The binder covers a largely helical surface of a bacterial phage gp6-like head-tail connector protein, where exposed leucines lie among small polar side chains, and reaches onto the target's N-terminus. All structures here are computed, and every verdict on binding rests on the quality of a predicted interface, untested by experiment.

Target sequence: MALISLEEAKTYLRVDSADEDAMISTLILSAGVLAKDVGRLPDEKWDAVNAEPTNDDGAELISLRAIFRVAVLYALGYLFEHREEADHHDLTLTLRSLLFSVREGIL

Starting binder, a 116-residue nanobody: EVQLVESGGGLVQPGRSLTLSCAASGFTFRSYNMGWYRQAPGKQRELVAAINNGLTLYADSVKGRFTISRDNAKNSIYLQMNSLRPEDTALYYCAAFNLRLNEQYWGQGTQVTVSS

In silico complex, binder last:
């Protein structure tokens, strides 16, 4: 997953030790799966979003990466603070708003 | 009882390849995020690679050289390690994590030594 690295996630969460690396790695992947599911992105496009960027990437893919990066970071921060809650309804509503263009097929 | 059993470690020369395996039992395998972590002497344990539902995450130091994979039918994950370097020398642990249950399990580790 090229959208964010473990080190970028730790900077975003303001964590500077290795003690929570397994948990944060899990949150990154959980955030990614949730963002894909809420955004309803087809598997082929999702694979492209998570591949390493190239100079040949088109405008659509660049825009998708930017939108999903925002969504994944938001979900990561939310899950980091709320990971033990049984229901993440507010997170899902926010992600639907962030991913509106993707869900409606505009991007 | 939960078990994570790593295998495939050994002594290899720089530039060679190894495949690590981790066999899991005692929990609902597909419900857990799985990963490989390593610890060199005198260093903190660090992420190597993690996988959940086909989505992968790699440490920058191993990108392009290492590949994590998961086989739910065999309750196993694998780490293909190519172009090995002396700095890859470490004890490699398999780990399983379930965010909702706040549960994590660790194997005993398998030693990988990369030396001339």
């Amino acid at each position: 997953m090229a959208l964010i690295s473990l080190e970028e996630a730790k900077t975003y969460l303001r964590v500077d030790s290795a003690d929570e690396d397994a948990m944060i790695s899990t949150l990154i992947l959980s955030a990614g799966v949730l963002a894909k599911d809420v955004g309803r992105l087809p598997d082929e496009k999702w694979d492209a979003v998570n591949a390493e960027p190239t100079n040949d990437d088109g405008a659509e893919l660049i825009s998708l990466r930017a939108i999903f990066r925002v969504a994944v970071l938001y979900a990561l921060g939310y899950l980091f603070e709320h990971r033990e809650e049984a229901d993440h309804h507010d997170l899902t509503l926010t992600l639907r708003s962030l991913l509106f263009s993707v869900r409606e097929g505009i991007l | 009882e939960v078990q994570l059993v790593e295998s495939g470690g050994g002594l290899v020369q720089p530039g060679r390849s190894l495949t690590l395996s981790c066999a899991a039992s005692g929990f609902t395998f597909r419900s857990y995020n799985m990963g490989w972590y390593r610890q060199a002497p005198g260093k903190q344990r660090e992420l190597v690679a993690a996988i959940n539902n086909g989505l992968t995450l790699y440490a920058d130091s191993v990108k392009g050289r290492f590949t994590i994979s998961r086989d739910n039918a065999k309750n196993s994950i694998y780490l293909q390690m190519n172009s090995l370097r002396p700095e890859d020398t470490a004890l490699y642990y398999c780990a399983a994590f379930n965010l909702r249950l706040n549960e994590q399990y660790w194997g005993q580790g398998t030693q990988v030594t990369v030396s001339s």

Numbering runs sequentially along each chain rather than by an antibody scheme, and all mutations are in the binder. Initially, CDR2 gathers around target Leu29, CDR1 and CDR3 meet at target Thr26, and framework residues border the site. Each design is made from the current lead, at first the starting binder, and compared with it.

Leu55→Ile + Gln104→His comes out behind in the prediction. Leu55 in CDR2 nestles among target Met1, Leu29, Gly32, Trp46 and Asn50, whereas Gln104 in CDR3 only grazes target Ala22. The variant cannot be placed reliably. Isoleucine's branching may suit the hollow poorly, although neither mutation is tested alone.

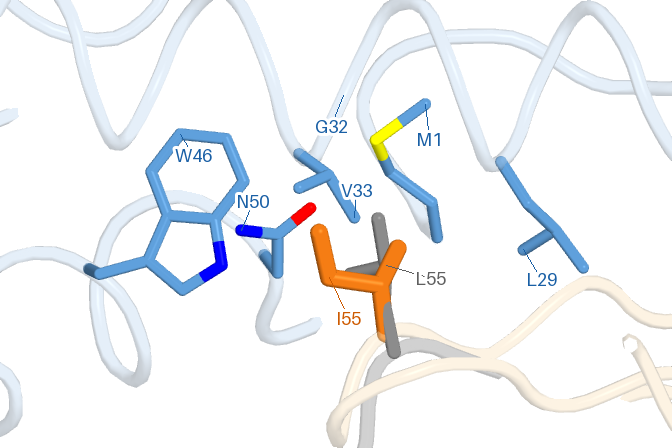
Leu55→Ile beside target Met1, Leu29, Gly32 and Trp46, with the old side chain gray, the new one orange and target residues blue. Throughout, dashed lines are the polar contacts of just the one model drawn; the text follows the consensus of the predictions, so the two can differ.

With Ile51→Val + Leu55→Gly, the modelled interface deteriorates sharply. Ile51 in CDR2 has only marginal contact with target Leu29, but glycine removes the whole side chain from the hollow by target Trp46. That loss is the likelier reason no dependable binding mode emerges.

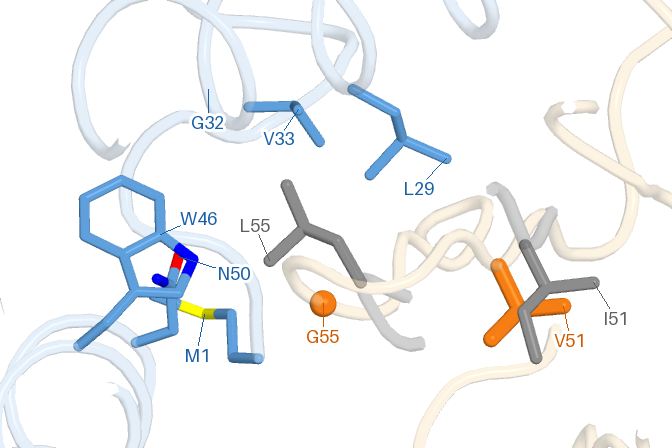
Ile51→Val + Leu55→Gly near target Met1, Leu29, Gly32 and Trp46.

Ile51→Phe + Leu99→Gln is expected to hurt. Leu99 in CDR3 rests against target Leu27 and Arg83, and the variant's contacts are uncertain. A polar amide may replace that packing poorly, or the bulky ring at position 51 may disturb CDR2.

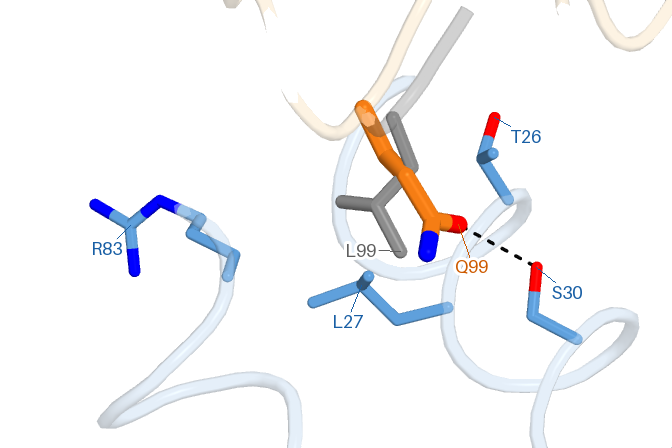
Leu99→Gln with target Thr26, Leu27, Ser30 and Arg83.

Asn33→Thr falls behind the current lead in the prediction. Asn33 in CDR1 lies against target Thr26, and with threonine the binder's placement becomes doubtful. A side chain branched so near the backbone may fit awkwardly against the target helix.

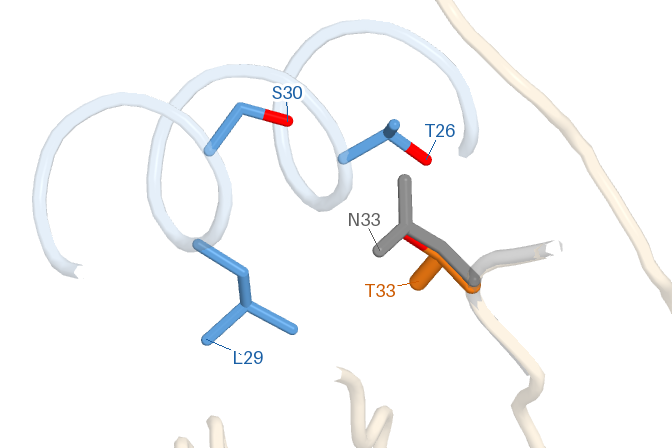
Asn33→Thr, overlaid on the earlier design's pose, near target Thr26, Leu29 and Ser30.

For Leu57→Val + Arg100→Val, the prediction is far behind. Leu57 in CDR2 sits against target Ser25, Ile28 and Leu29, while Arg100 in CDR3 merely brushes target Arg83 and Ala86. No trustworthy arrangement is found, plausibly because valine is too short to fill the space Leu57 occupies.

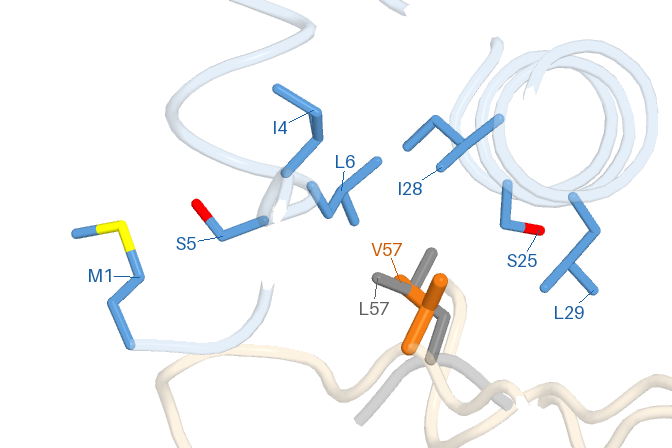
Leu57→Val facing target Ser25, Ile28 and Leu29.

Leu57→Val + Phe97→Gln is expected to hurt considerably. Besides shortening residue 57, it removes a CDR3 ring that covers target Met23 and Thr26, and the complex is again ill-defined. Suspicion falls on Val57, shared with the previous design, but this pair cannot separate the effects.

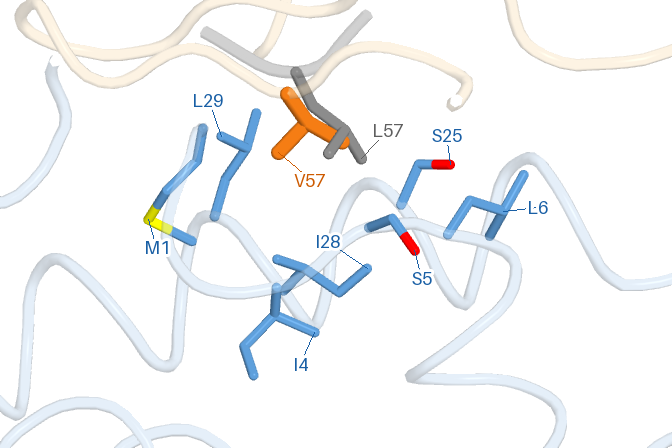
Leu57→Val amid target Met1, Leu6, Ser25, Ile28 and Leu29.

With Phe97→Gln alone, the modelled interface improves greatly, and this design becomes the current lead. Gln97 keeps the contacts with target Met23 and Thr26, and binder Leu99 now reaches Thr26 too. A flexible, polar side chain may suit this partly polar spot better than a purely hydrophobic ring. The result also implicates Val57 in the preceding loss.

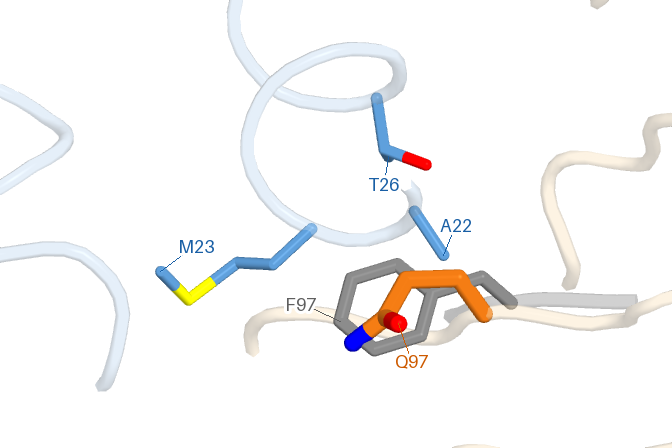
Phe97→Gln against target Ala22, Met23 and Thr26.

Gln97→Asn comes out about level in the prediction, so Gln97 stays. The shorter amide still meets target Thr26 but no longer Met23, suggesting that the methionine contact is dispensable.

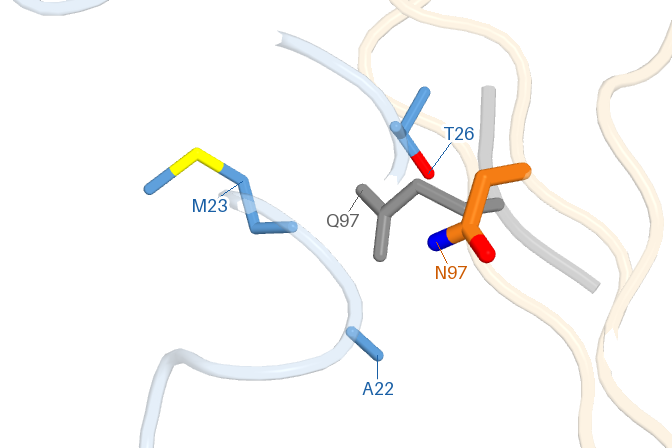
Gln97→Asn beside target Ala22, Met23 and Thr26.

Gln97→Ser lands far behind in the prediction. Serine forms a hydrogen bond to target Thr26 but gives up glutamine's packing against Met23 and Thr26, and binder Asn102 loses its hydrogen bond to target Glu84. Polarity alone seems insufficient, and position 97 probably also needs some bulk.

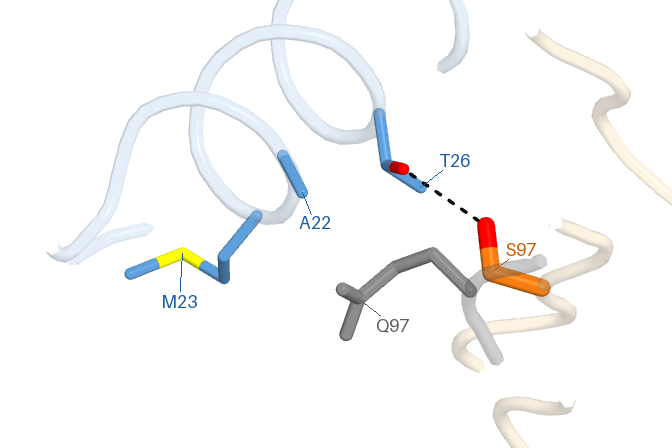
Gln97→Ser near target Ala22, Met23 and Thr26.

Under Leu99→Asp + Arg100→Met, the modelled interface deteriorates severely. In the current lead, Leu99 contacts target Thr26, Leu27 and Arg83, whereas Arg100 only skims the target loop from Arg83 to Ala86. The variant has no well-defined position. The cost of burying a charge beside target Leu27 is a plausible cause, though Met100 may contribute.

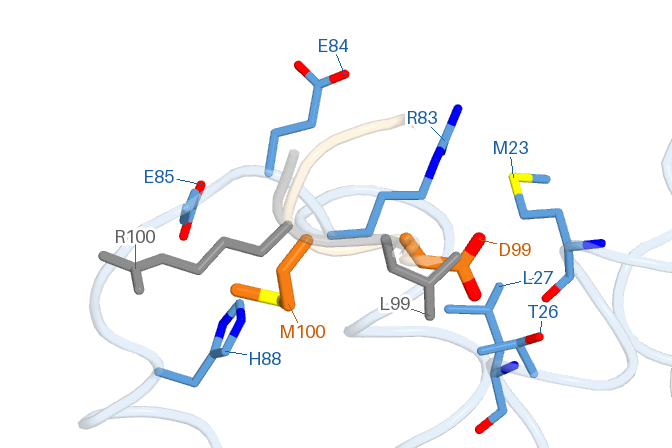
Leu99→Asp + Arg100→Met, overlaid on the earlier design's pose, with target Thr26, Leu27, Arg83 and Glu84.

Asn33→Ser + Thr56→Lys comes out ahead in the prediction, and both mutations join Gln97 in the current lead. Ser33 remains against target Thr26 and adds a hydrogen bond to it. In CDR2, where Thr56 lightly touched target Met1 and Leu29, Lys56 makes a backbone-to-backbone hydrogen bond with Met1. The starting binder had that bond with threonine, so it does not require lysine. The small hydroxyl at position 33 is an appealing explanation, but neither mutation can be credited separately.

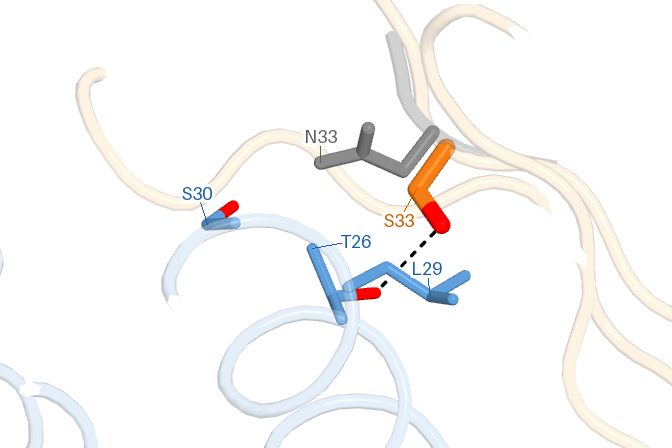
Asn33→Ser next to target Thr26, Leu29 and Ser30.

Ala50→Leu + Lys56→Met is expected to hurt badly. Ala50 in CDR2 lies just within reach of target Ser25 and Leu29. In the variant the binder sits differently, with Leu50 against target Ser63 and Ile67, while Met56 loses the bond to Met1 and finds no consistent partner. Leucine may be too large for the original arrangement.

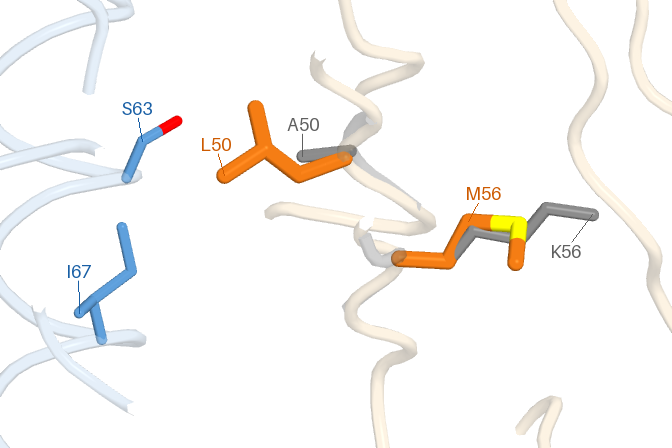
Ala50→Leu + Lys56→Met, with the old binder overlaid on the new pose, near target Ser63 and Ile67.

Asn102→Asp leaves the prediction essentially unchanged and is not kept. Asn102 in CDR3 touches and hydrogen-bonds to target Glu84, whereas aspartate brings a like charge close to it. These contacts do not explain the neutral result, unless this edge of the interface matters little.

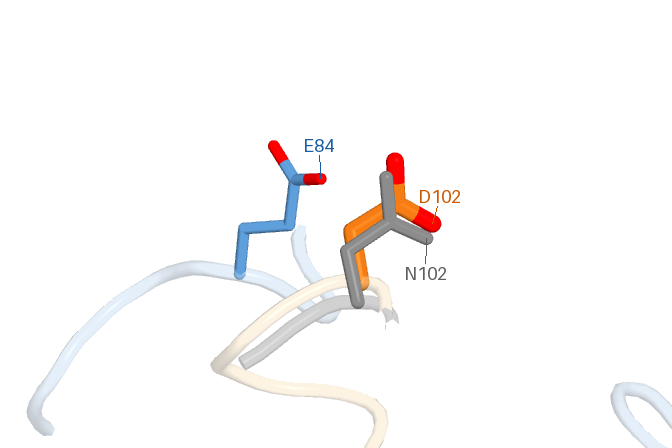
Asn102→Asp beside target Glu84.

Lys56→Ile + Leu57→Tyr comes out well behind in the prediction, a large loss that leaves the binder's placement unresolved. Tyrosine may overfill Leu57's seat on target Ser25, Ile28 and Leu29, and isoleucine could also disturb the neighbouring backbone bond to target Met1.

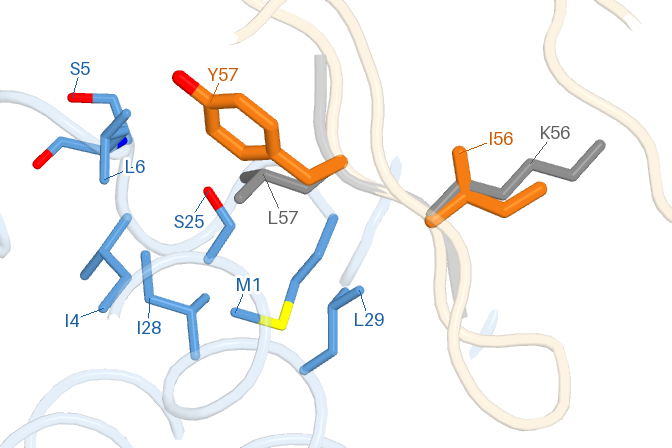
Lys56→Ile + Leu57→Tyr, overlaid on the earlier design's pose, with target Met1, Ser25, Ile28 and Leu29.

Leu57→Asp makes the modelled interface deteriorate steeply. Leucine's fit against target Ser25, Ile28 and Leu29 gives way to an uncertain complex. This mutation isolates position 57, where a short, charged side chain probably sheds water at high cost and offers little hydrophobic contact in return.

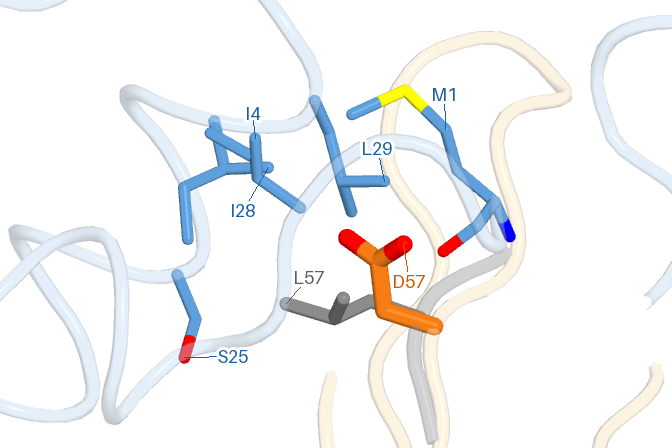
Leu57→Asp, overlaid on the earlier design's pose, facing target Ser25, Ile28 and Leu29.

Gln97→Tyr is expected to make little difference, and the current lead stands. Tyrosine retains target Met23 and Thr26 and adds Ala22. Binder Leu99 trades target Thr26 for Arg83, framework Gln44 leaves target Ala18, and Asn102 loses its hydrogen bond to target Glu84. Gains and losses may cancel. A ring is evidently tolerated here, so phenylalanine's drawback may be its lack of a polar group, though it was assessed in a different background.

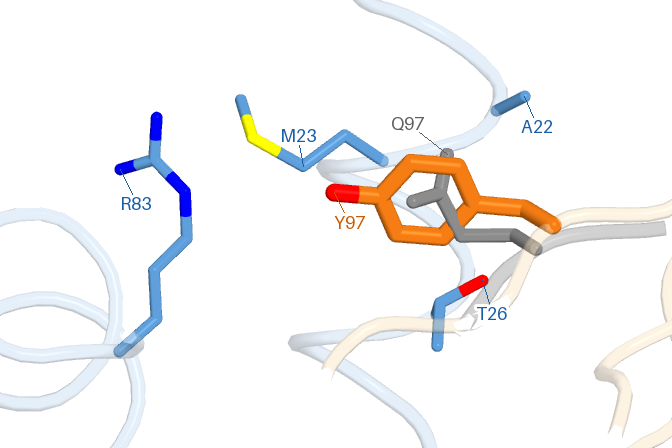
Gln97→Tyr with target Ala22, Met23, Thr26 and Arg83.

Ala50→Leu + Leu57→Ala trails far behind in the prediction. Both positions face target Ser25 and Leu29, Ala50 loosely and Leu57 closely, yet swapping their side chains yields no reliable complex. Bulk at position 50 apparently cannot replace that lost at 57, and may itself obstruct the fit.

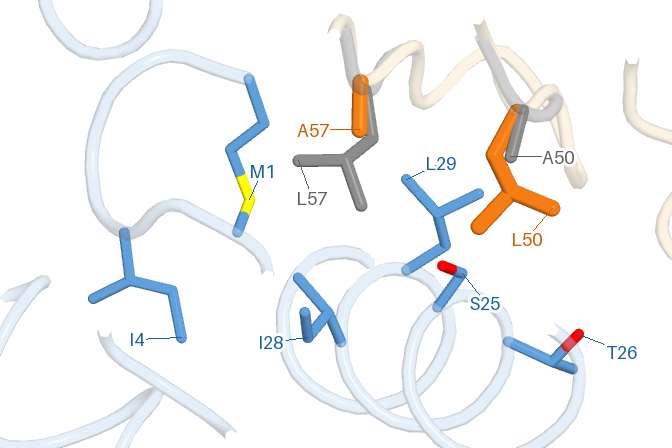
Ala50→Leu + Leu57→Ala, overlaid on the earlier design's pose, near target Ser25, Thr26, Ile28 and Leu29.

With Lys56→Tyr + Arg100→Leu, the modelled interface deteriorates. Tyr56 preserves the backbone bond to target Met1, and Leu100 settles against target Ala86 where arginine only brushed Arg83. The contacts do not account for the decline, although removing two positive charges might be unfavorable against this acidic target.

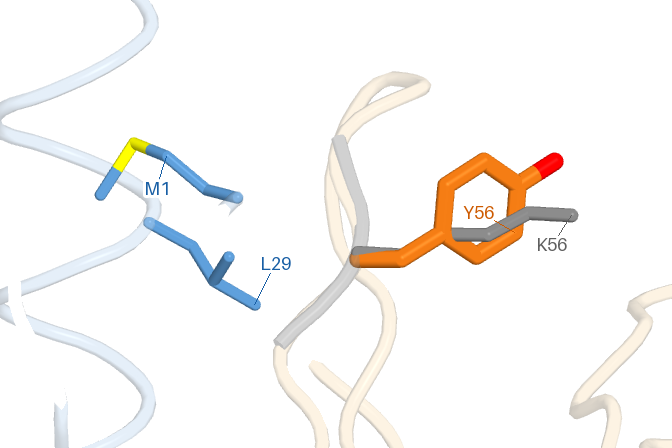
Lys56→Tyr beside target Met1 and Leu29.

The best design overall carries Asn33→Ser + Thr56→Lys + Phe97→Gln and comes out far ahead of the starting binder in the prediction.

Its sequence: EVQLVESGGGLVQPGRSLTLSCAASGFTFRSYSMGWYRQAPGKQRELVAAINNGLKLYADSVKGRFTISRDNAKNSIYLQMNSLRPEDTALYYCAAQNLRLNEQYWGQGTQVTVSS

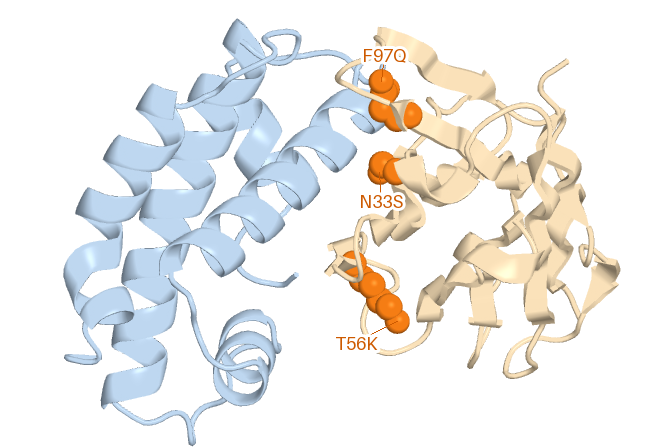
The final complex, with the target pale blue, the binder pale orange and side chains that differ from the start as orange spheres.

Against this target, the predictions favor a hydrophobic CDR2 around target Leu29, with binder Leu55 reaching toward Trp46 and Leu57 lying over Ser25 and Ile28. Around target Thr26 they favor polar partners: glutamine at binder position 97, with asparagine or tyrosine about as good, and serine at 33, whose benefit is seen only together with Lys56. Binder Leu99 is best kept against target Leu27, and position 56 contributes a backbone bond to target Met1. The framework, never varied, completes the modelled interface, with Tyr37 and Trp106 on target Ala22, Gln44 on Ala18, Leu47 on Leu6 and Lys63 in a salt bridge with Glu52.

Single mutations argue against aspartate at binder position 57, threonine at 33, and serine or phenylalanine at 97. Less certainly, because the mutations came in pairs, the predictions also disfavor replacing Leu55, shrinking or enlarging Leu57, adding bulk at 50 and making 99 polar. Above all, they favor side chains sized to fit the target helix, with hydrogen bonds added only where that packing survives.